# A nanobody against Terasakiella hemerythrin

A lone tyrosine is the only aromatic residue in this site on hemerythrin from Terasakiella. It sits on a largely helical surface, among aliphatic side chains and many charged ones. The binder is a nanobody of 113 residues. Every structure and outcome here is computed, and none has been tested by experiment.

Target sequence: MIKIEWDDYLATGIDVIDMDHKILLGLINQVFDVGVEKDDAKLTLILESLADYVDEHFKREEILMQICGYKNLEEHKEKHRKITETVQGLFKIYQTNPALVNIDGFQTFLADWLPTHILNEDHGYKDTLLANRDLIEMVKDRI

Starting nanobody: EVQLVESGGGVVQPGGSLRLSCVASRIISDSSIMAWYRQTPGNQRDWLATIFKGGITDYADSVKGRFTVSRDNAKNTVYLQMNSLRPEDTALYYCRDIKNSYWGQGTLVTVSS

Folding the sequences together gives this model.
């Protein structure tokens, strides 16, 4: 397992998204901390929070991409769907039988995945979204 | 629709303490994810702290060790205890219900001598 640190090069420039990314990073790091402690009850709460928050974060990104007319929206949504299925599927297995889940492997996967997804995919929408700040300002308090 | 009301802001000297409150108009539960943010004029909002399900918390590096987030579900209230305040903590402070994307109206904190 590896902890990840926020770095400004990860920033998209869109505050609600960058704040989500910092919160997700923190949840991934807490899977590390609690997995080391072997506290199954606390780990269940963190995994549930991660599954819920990932879904809410992707909804916010997809709404903004759609409103702003991002050309690769459907490809981006498909990547979101795949990771959501992985996280939710793992959480369901963990609830049924924690022993079947490799928490170290899962945490390492997410710790590698999140910065890579931000830089390779989320940064792809930067120019489109920043060019449409007026539209984003219209919805910012509802996303 | 949930309304959030922040309070507890004011003027305090460097090194002082304040406790902010965020009261929700409808029931929040231990399953709610609530967060605190701040904003200075002309800048984007900055994340400070989150309280997750079951009372699990996380903090931005700039406030870790000085700020503590907590909640009282019986009062539908989330708190931000701010200690060792610095002039750079001067800002409008907001709370947010992350899952439903509701923002409060903010409470002003001014740290000056």
């Amino acid at each position: 397992m590896i902890k990840i640190e926020w770095d400004d090069y990860l920033a998209t420039g869109i505050d609600v998204i960058d704040m989500d990314h910092k919160i997700l990073l923190g949840l991934i790091n807490q899977v590390f901390d609690v997995g080391v402690e072997k506290d199954d009850a606390k780990l269940t709460l963190i995994l549930e929070s991660l599954a819920d928050y990932v879904d809410e974060h992707f909804k916010r990104e997809e709404i903004l991409m759609q409103i702003c007319g991002y050309k690769n929206l459907e490809e981006h949504k498909e990547k979101h769907r795949k990771i959501t299925e992985t996280v939710q599927g793992l959480f369901k297995i963990y609830q049924t039988n924690p022993a079947l889940v490799n928490i170290d492997g899962f945490q390492t996967f997410l710790a590698d995945w999140l910065p890579t997804h931000i830089l390779n995919e989320d940064h792809g929408y930067k120019d489109t979204l920043l060019a449409n700040r007026d539209l984003i300002e219209m919805v910012k308090d509802r996303i | 629709e949930v309304q959030l009301v922040e309070s507890g802001g004011g003027v305090v000297q460097p090194g002082g303490s304040l406790r902010l409150s965020c009261v929700a108009s409808r029931i929040i539960s231990d399953s709610s994810i609530m967060a605190w943010y701040r904003q200075t004029p002309g800048n984007q909002r900055d994340w400070l702290a989150t309280i997750f399900k079951g009372g699990i918390t996380d903090y931005a590096d700039s406030v870790k060790g000085r700020f503590t987030v907590s909640r009282d579900n019986a009062k539908n209230t989330v708190y931000l205890q701010m200690n060792s305040l610095r002039p750079e903590d001067t800002a409008l402070y907001y709370c947010r219900d992350i899952k439903n994307s509701y923002w409060g109206q903010g409470t002003l904190v001014t740290v000056s001598s």

Numbering runs sequentially along each chain and follows no antibody scheme. At the start, the nanobody's CDR2 lies over the target's Ile23, Leu27 and Ile46, while CDR3 meets the tyrosine, Tyr53, along with Glu56, Arg60 and Ile143. The framework joins in, with the binder's Tyr37, Trp47 and Trp103 against the target's Met19. Each round makes one substitution in the incumbent, the best design so far, and is judged against it.

## 1. Position 101

With asparagine in place of Ser101, the variant's predicted binding falls far short of the incumbent's. This CDR3 serine rests against the target's Ile143 and hydrogen-bonds to its backbone and to Arg60. The asparagine variant cannot be placed reliably on the target, so there are no new contacts to compare. Those hydrogen bonds may be sensitive to side-chain geometry, but that is conjecture.

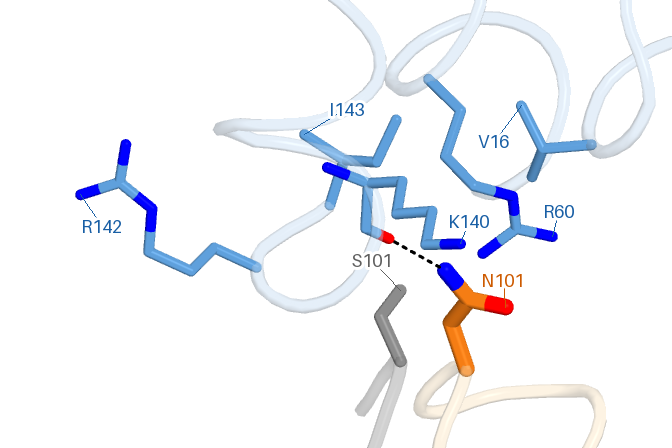
Asparagine (new side chain, orange) in place of Ser101 (old side chain, gray), with target residues in blue, including Arg60, Arg142 and Ile143. In every panel, a dashed line is a polar contact in that particular model; the description keeps to bonds found in a majority of the models.

## 2. Position 99

Arginine in place of Lys99 seems to enhance predicted affinity. The lysine, in CDR3, lies against the target's Glu56. Arginine keeps that contact and adds a salt bridge to the target's Asp52, probably because its broad guanidinium group reaches the carboxylate more readily. The binder's Lys53 also gains packing against Ser49 and Asp52, and its Arg45 against Asp15. This variant becomes the incumbent.

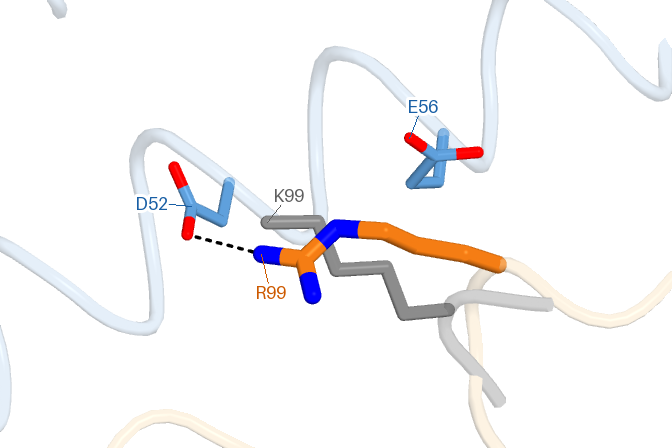
Arginine in place of Lys99, with the target's Asp52 and Glu56.

## 3. Position 99

Asparagine in place of Arg99 sends predicted affinity sharply down. Where arginine pairs with the target's Asp52 and leans on Glu56, the short, neutral amide only grazes them. The binder's Arg45 also loses its hold on the target's Asp15, and regained hydrogen bonds from Ser101 do not compensate. This acidic patch appears to call for reach and positive charge, which both lysine and arginine supply.

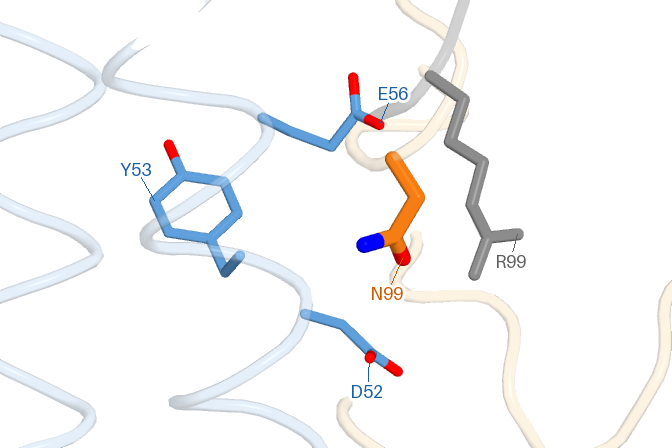
Asparagine in place of Arg99, with the target's Asp52, Tyr53 and Glu56.

## 4. Position 29

Following the substitution of phenylalanine in place of Ser29, the nanobody is predicted to bind much more weakly. This CDR1 serine has no persistent contact with the target, and the variant yields no dependable complex, so contacts do not explain the loss. A large ring might disturb the shape of the loop.

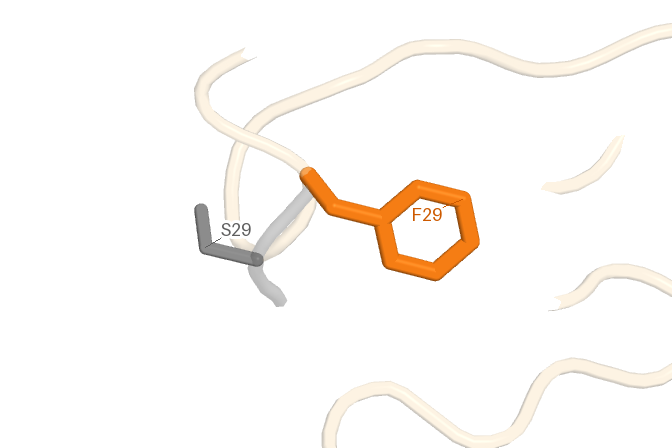
Phenylalanine in place of Ser29, with no target residue near enough to be drawn.

## 5. Position 96

With tyrosine in place of Arg96, the modelled association deteriorates severely. This CDR3 arginine sits close to the target's Arg60, a potentially repulsive pairing, but also hydrogen-bonds to the backbone of Ile143. Tyrosine removes the like charge, yet the variant's placement is uncertain. The hydrogen bond may be worth more than the repulsion costs, or the ring may simply not fit.

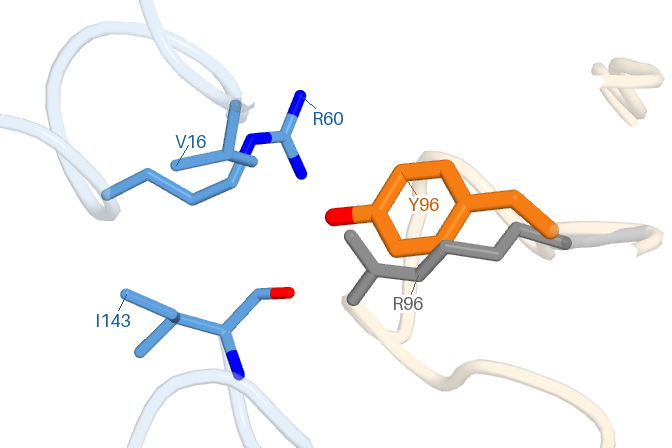
Tyrosine in place of Arg96, laid onto the incumbent's pose, with the target's Val16, Arg60 and Ile143.

## 6. Position 99

With tryptophan in place of Arg99, predicted binding trails the incumbent's by a wide margin. No trustworthy arrangement of the complex emerges. An indole offers plenty of surface but cannot reproduce arginine's salt bridge to the target's Asp52. Since small and large neutral residues both fare badly here, a positive charge on a flexible stalk is the likeliest requirement.

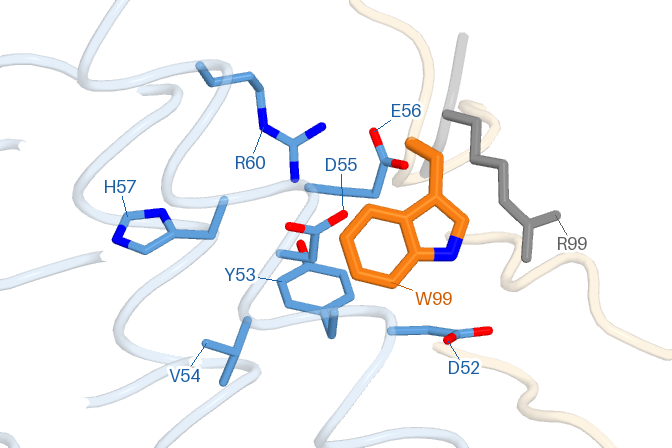
Tryptophan in place of Arg99, laid onto the incumbent's pose, with target residues including Asp52, Tyr53, Glu56 and Arg60.

## 7. Position 58

Asparagine in place of Asp58 seems to diminish predicted affinity greatly. The CDR2 aspartate only brushes the target's Gly26 and Gln30. Asparagine settles against Gly26, but the binder's Ile33 and Lys53 lose interactions with the target's Ser49, and its Arg45 loses packing against Asp15. The local contacts hardly account for so large a drop, though they show that merely removing the charge is no help.

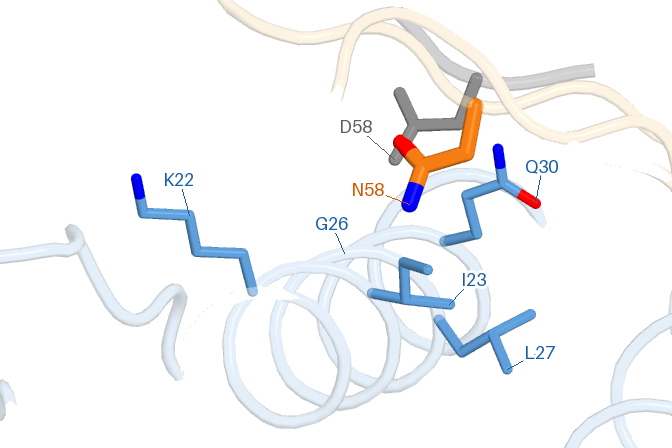
Asparagine in place of Asp58, with target residues including Ile23, Gly26, Leu27 and Gln30.

## 8. Position 102

Leucine in place of Tyr102 moves predicted affinity down. The backbone of this CDR3 tyrosine hydrogen-bonds to that of the target's Asp141, whereas leucine keeps no lasting contact. The binder's Arg45 also loosens from Asp15, and gains elsewhere, including a salt bridge from Arg99 to the target's Glu56, are not enough. Because the bond lost at 102 belongs to the main chain, the ring probably acts indirectly, by positioning the loop.

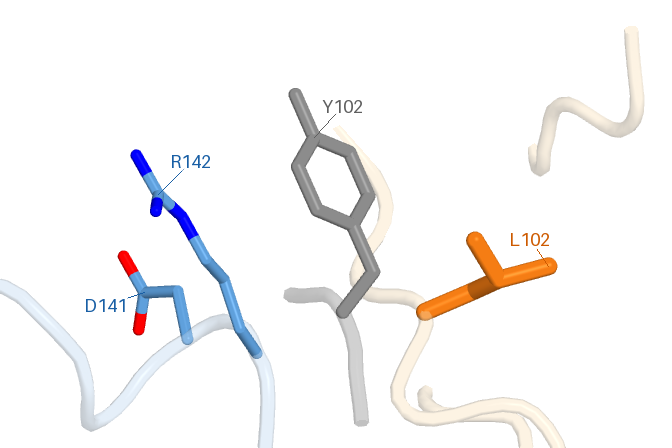
Leucine in place of Tyr102, with the target's Asp141 and Arg142.

## 9. Position 53

Once serine stands in place of Lys53, the nanobody is expected to bind far more weakly. This CDR2 lysine lies along the target's Glu48, Ser49 and Asp52, forming a salt bridge with Asp52 and a backbone hydrogen bond to Ser49. The serine variant finds no convincing position on the target. Serine has neither the length nor the charge to engage those carboxylates, which plausibly explains the result.

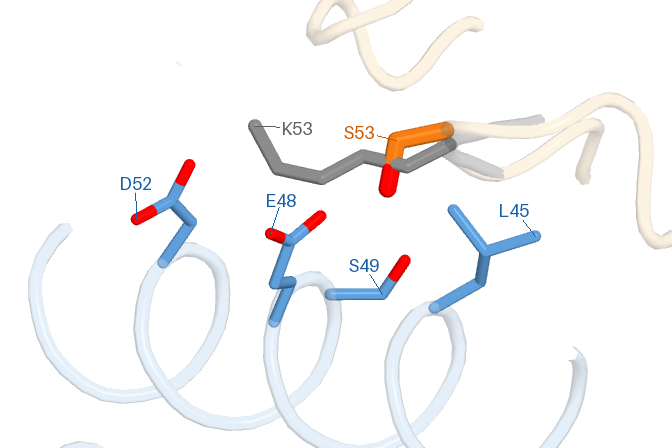
Serine in place of Lys53, laid onto the incumbent's pose, with the target's Leu45, Glu48, Ser49 and Asp52.

## 10. Position 101

With tryptophan in place of Ser101, the computed association becomes much poorer. In the incumbent, the serine nestles against the target's Arg142 and hydrogen-bonds to the main chain of Arg142 and Ile143. With tryptophan, the complex cannot be modelled with any assurance. A rigid indole may crowd this close approach, although that would not account for the earlier asparagine result.

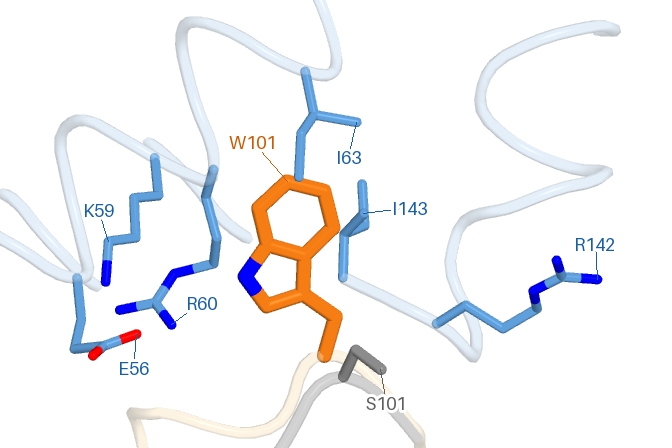
Tryptophan in place of Ser101, laid onto the incumbent's pose, with target residues including Glu56, Arg60, Arg142 and Ile143.

## 11. Position 58

With valine in place of Asp58, the variant's predicted binding outperforms the incumbent's. Aspartate only skims the target's Gly26 and Gln30, while valine sits against Ile23 and Leu27. A nonpolar side chain presumably suits this hydrophobic patch in a way that neither aspartate nor asparagine can.

The nanobody also shifts on the target. Its Phe52 reaches the target's Tyr53, Arg96 hydrogen-bonds to the backbone of Asp141, and Arg99 adds a salt bridge to Glu56. In exchange, the binder's Ile33 leaves Ser49, and its Gln44 leaves Gly13 and Asp15. This variant, carrying Val58 and Arg99, becomes the incumbent.

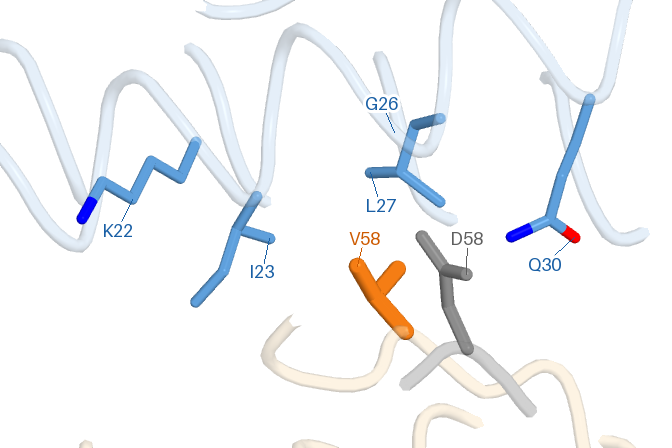
Valine in place of Asp58, with target residues including Ile23, Gly26, Leu27 and Gln30.

## 12. Position 33

Valine in place of Ile33 appears to reduce predicted affinity. The CDR1 isoleucine touches the target's Tyr53, and valine, one carbon shorter, no longer does so consistently. The binder's Ile98 also loses Tyr53, and its Arg99 loses the Asp52 salt bridge and the packing against Glu56. That extra carbon may help seat the neighbouring CDR3 as well.

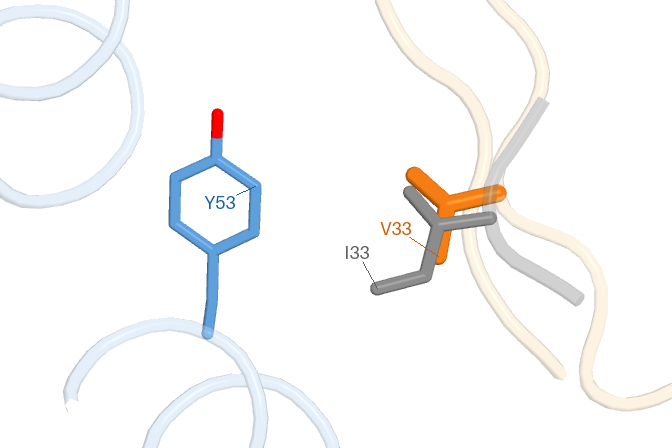
Valine in place of Ile33, with the target's Tyr53.

## 13. Position 98

Tyrosine in place of Ile98 lowers the predicted affinity. The CDR3 isoleucine rests on the target's Tyr53. The new ring keeps that contact and extends to Met19, but the binder's adjacent Arg99 no longer lies against Glu56. The added bulk may nudge the loop out of position, costing more than the extra contact returns.

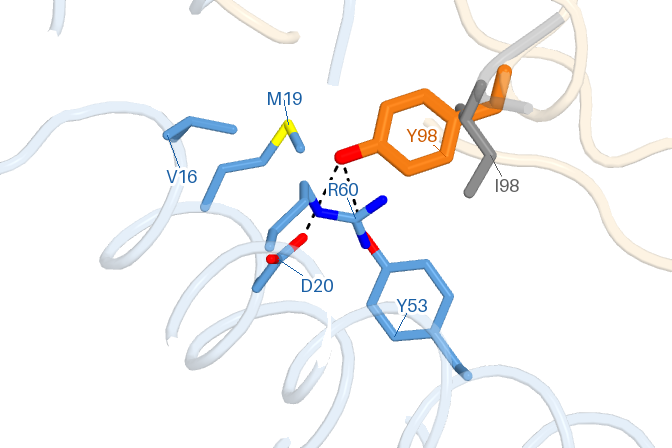
Tyrosine in place of Ile98, with target residues including Met19, Tyr53 and Arg60.

## 14. Position 52

Following the substitution of methionine in place of Phe52, the nanobody is predicted to bind more weakly. This CDR2 ring spans the target's Ile23, Leu27, Ser49 and Tyr53, of which methionine retains only Leu27. Some packing appears elsewhere, but the binder's Ile98 loses Tyr53, Arg99 loses its salt bridge to Asp52, and Trp103 its hydrogen bond to Asp141. Hydrophobicity alone seems insufficient without the ring's broad, flat shape.

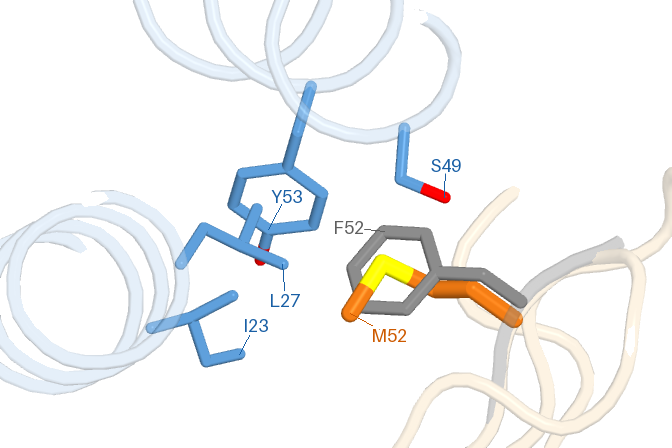
Methionine in place of Phe52, with the target's Ile23, Leu27, Ser49 and Tyr53.

## 15. Position 56

With glutamine in place of Ile56, the modelled association worsens drastically. The CDR2 isoleucine fits against the target's Lys42, Leu45 and Ile46. Glutamine keeps Leu45 and Ile46 and adds a hydrogen bond to Ser49, but gives up Lys42. The binder's Val58 also parts from Leu27, Ile98 from Tyr53, and Arg96 from the backbone of Asp141. An amide is probably a poor match for this greasy surface, even with a hydrogen-bond partner available.

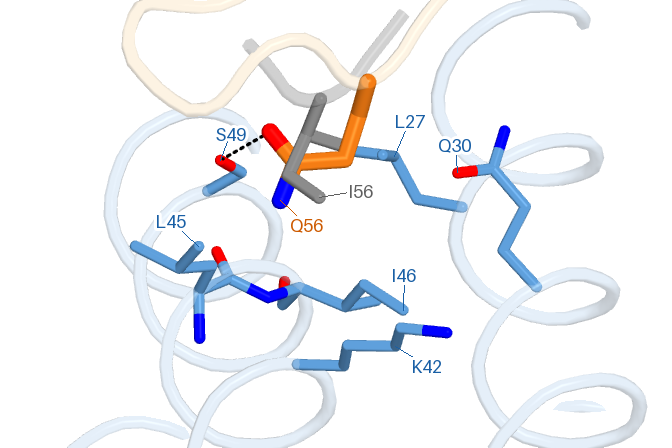
Glutamine in place of Ile56, with target residues including Lys42, Leu45, Ile46 and Ser49.

## 16. Position 54

With aspartate in place of Gly54, predicted binding lags far behind the incumbent's. The CDR2 glycine makes only glancing contact with the target's Leu45, and the variant has no well-defined placement. A carboxylate near the target's Glu48 could be unfavourable, but any side chain might also strain a loop that relies on glycine's flexibility.

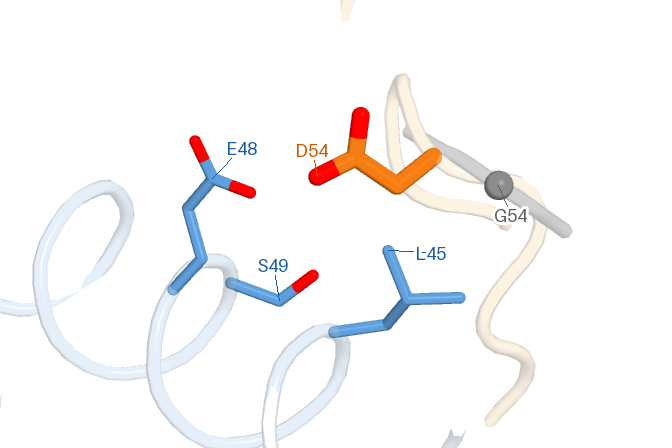
Aspartate in place of Gly54, with the target's Leu45, Glu48 and Ser49.

## 17. Position 54

Isoleucine in place of Gly54 seems to cut predicted affinity steeply. Although the glycine grazes the target's Leu45, isoleucine establishes no stable contact with it or with any other target residue. Acidic and hydrophobic replacements both do badly, so charge is unlikely to be the common cause. The loop more probably needs glycine's small size or backbone freedom.

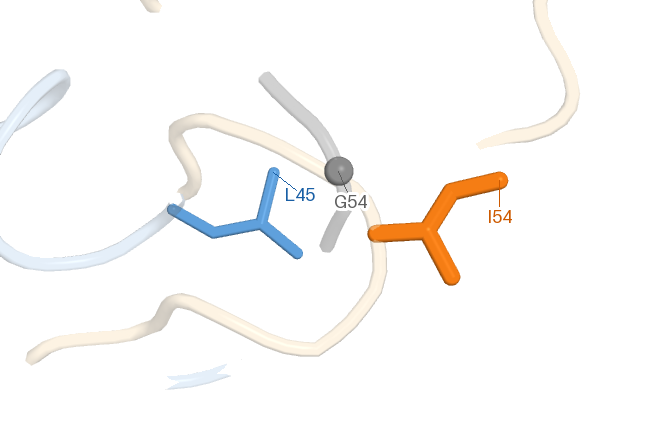
Isoleucine in place of Gly54, with the target's Leu45.

## 18. Position 101

Glutamate in place of Ser101 leaves predicted affinity about level. Both side chains lie against the target's Arg142. Glutamate forms no salt bridge there, and the binder's Arg99 loses its own to Asp52. Tolerance of glutamate argues against a simple size limit, although asparagine and tryptophan were tried before the nanobody shifted, so the comparison is imperfect. The incumbent keeps its serine.

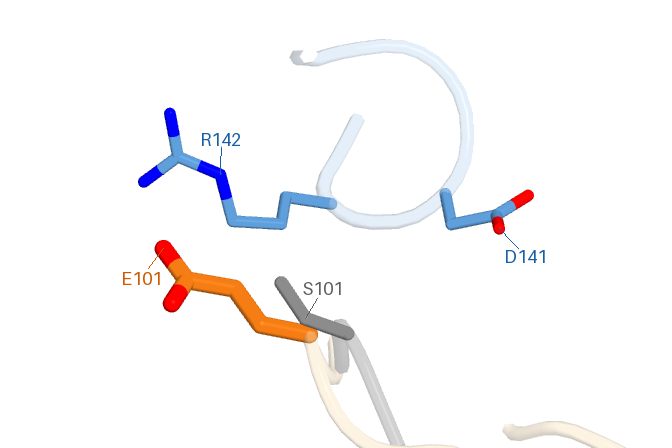
Glutamate in place of Ser101, with the target's Asp141 and Arg142.

## The resulting design

The best design is the one from round 11, with valine in place of Asp58 and arginine in place of Lys99. It is predicted to bind far better than the starting nanobody, and its interface is modelled with confidence.

Final nanobody: EVQLVESGGGVVQPGGSLRLSCVASRIISDSSIMAWYRQTPGNQRDWLATIFKGGITVYADSVKGRFTVSRDNAKNTVYLQMNSLRPEDTALYYCRDIRNSYWGQGTLVTVSS

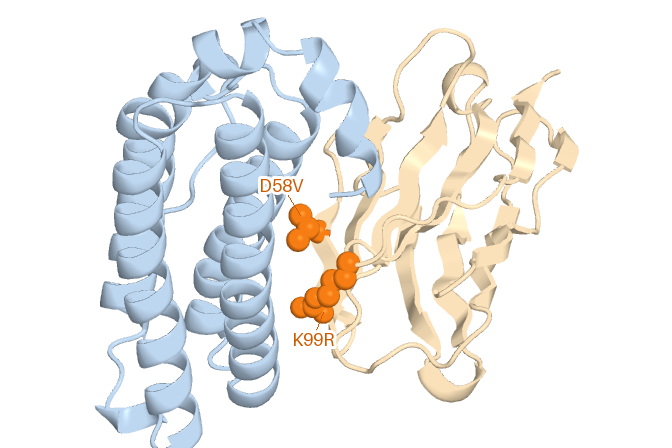
The whole final complex, with the target in pale blue, the binder in pale orange and the changed side chains, Val58 and Arg99, as orange spheres.

## What the target asks of a binder

The predictions favor well-fitted nonpolar side chains over the target's Ile23, Leu27, Leu45, Ile46 and Tyr53. On the binder, that means an aromatic ring at 52, valine at 58, and isoleucines at 33, 56 and 98. Beside this patch, the target's Glu48, Asp52 and Glu56 favor long, positively charged partners: lysine at binder position 53 and, at 99, arginine over lysine.

The binder's Arg96 and Trp103 hydrogen-bond to the backbone near the end of the target chain, where Tyr102 also seems worth keeping. Its framework residues Tyr37 and Trp47 cover the target's Met19, and Arg45 pairs with Asp141, though no framework position was varied.

The predictions disfavor polar residues at binder positions 56 and 58, neutral ones at 53 and 99, added bulk at 29 and 98, and replacing Gly54 or Arg96. At 101, serine or glutamate serves, while asparagine and tryptophan fare badly. A new local contact is no guarantee of better predicted binding, since several substitutions gain one while the rest of the interface loosens.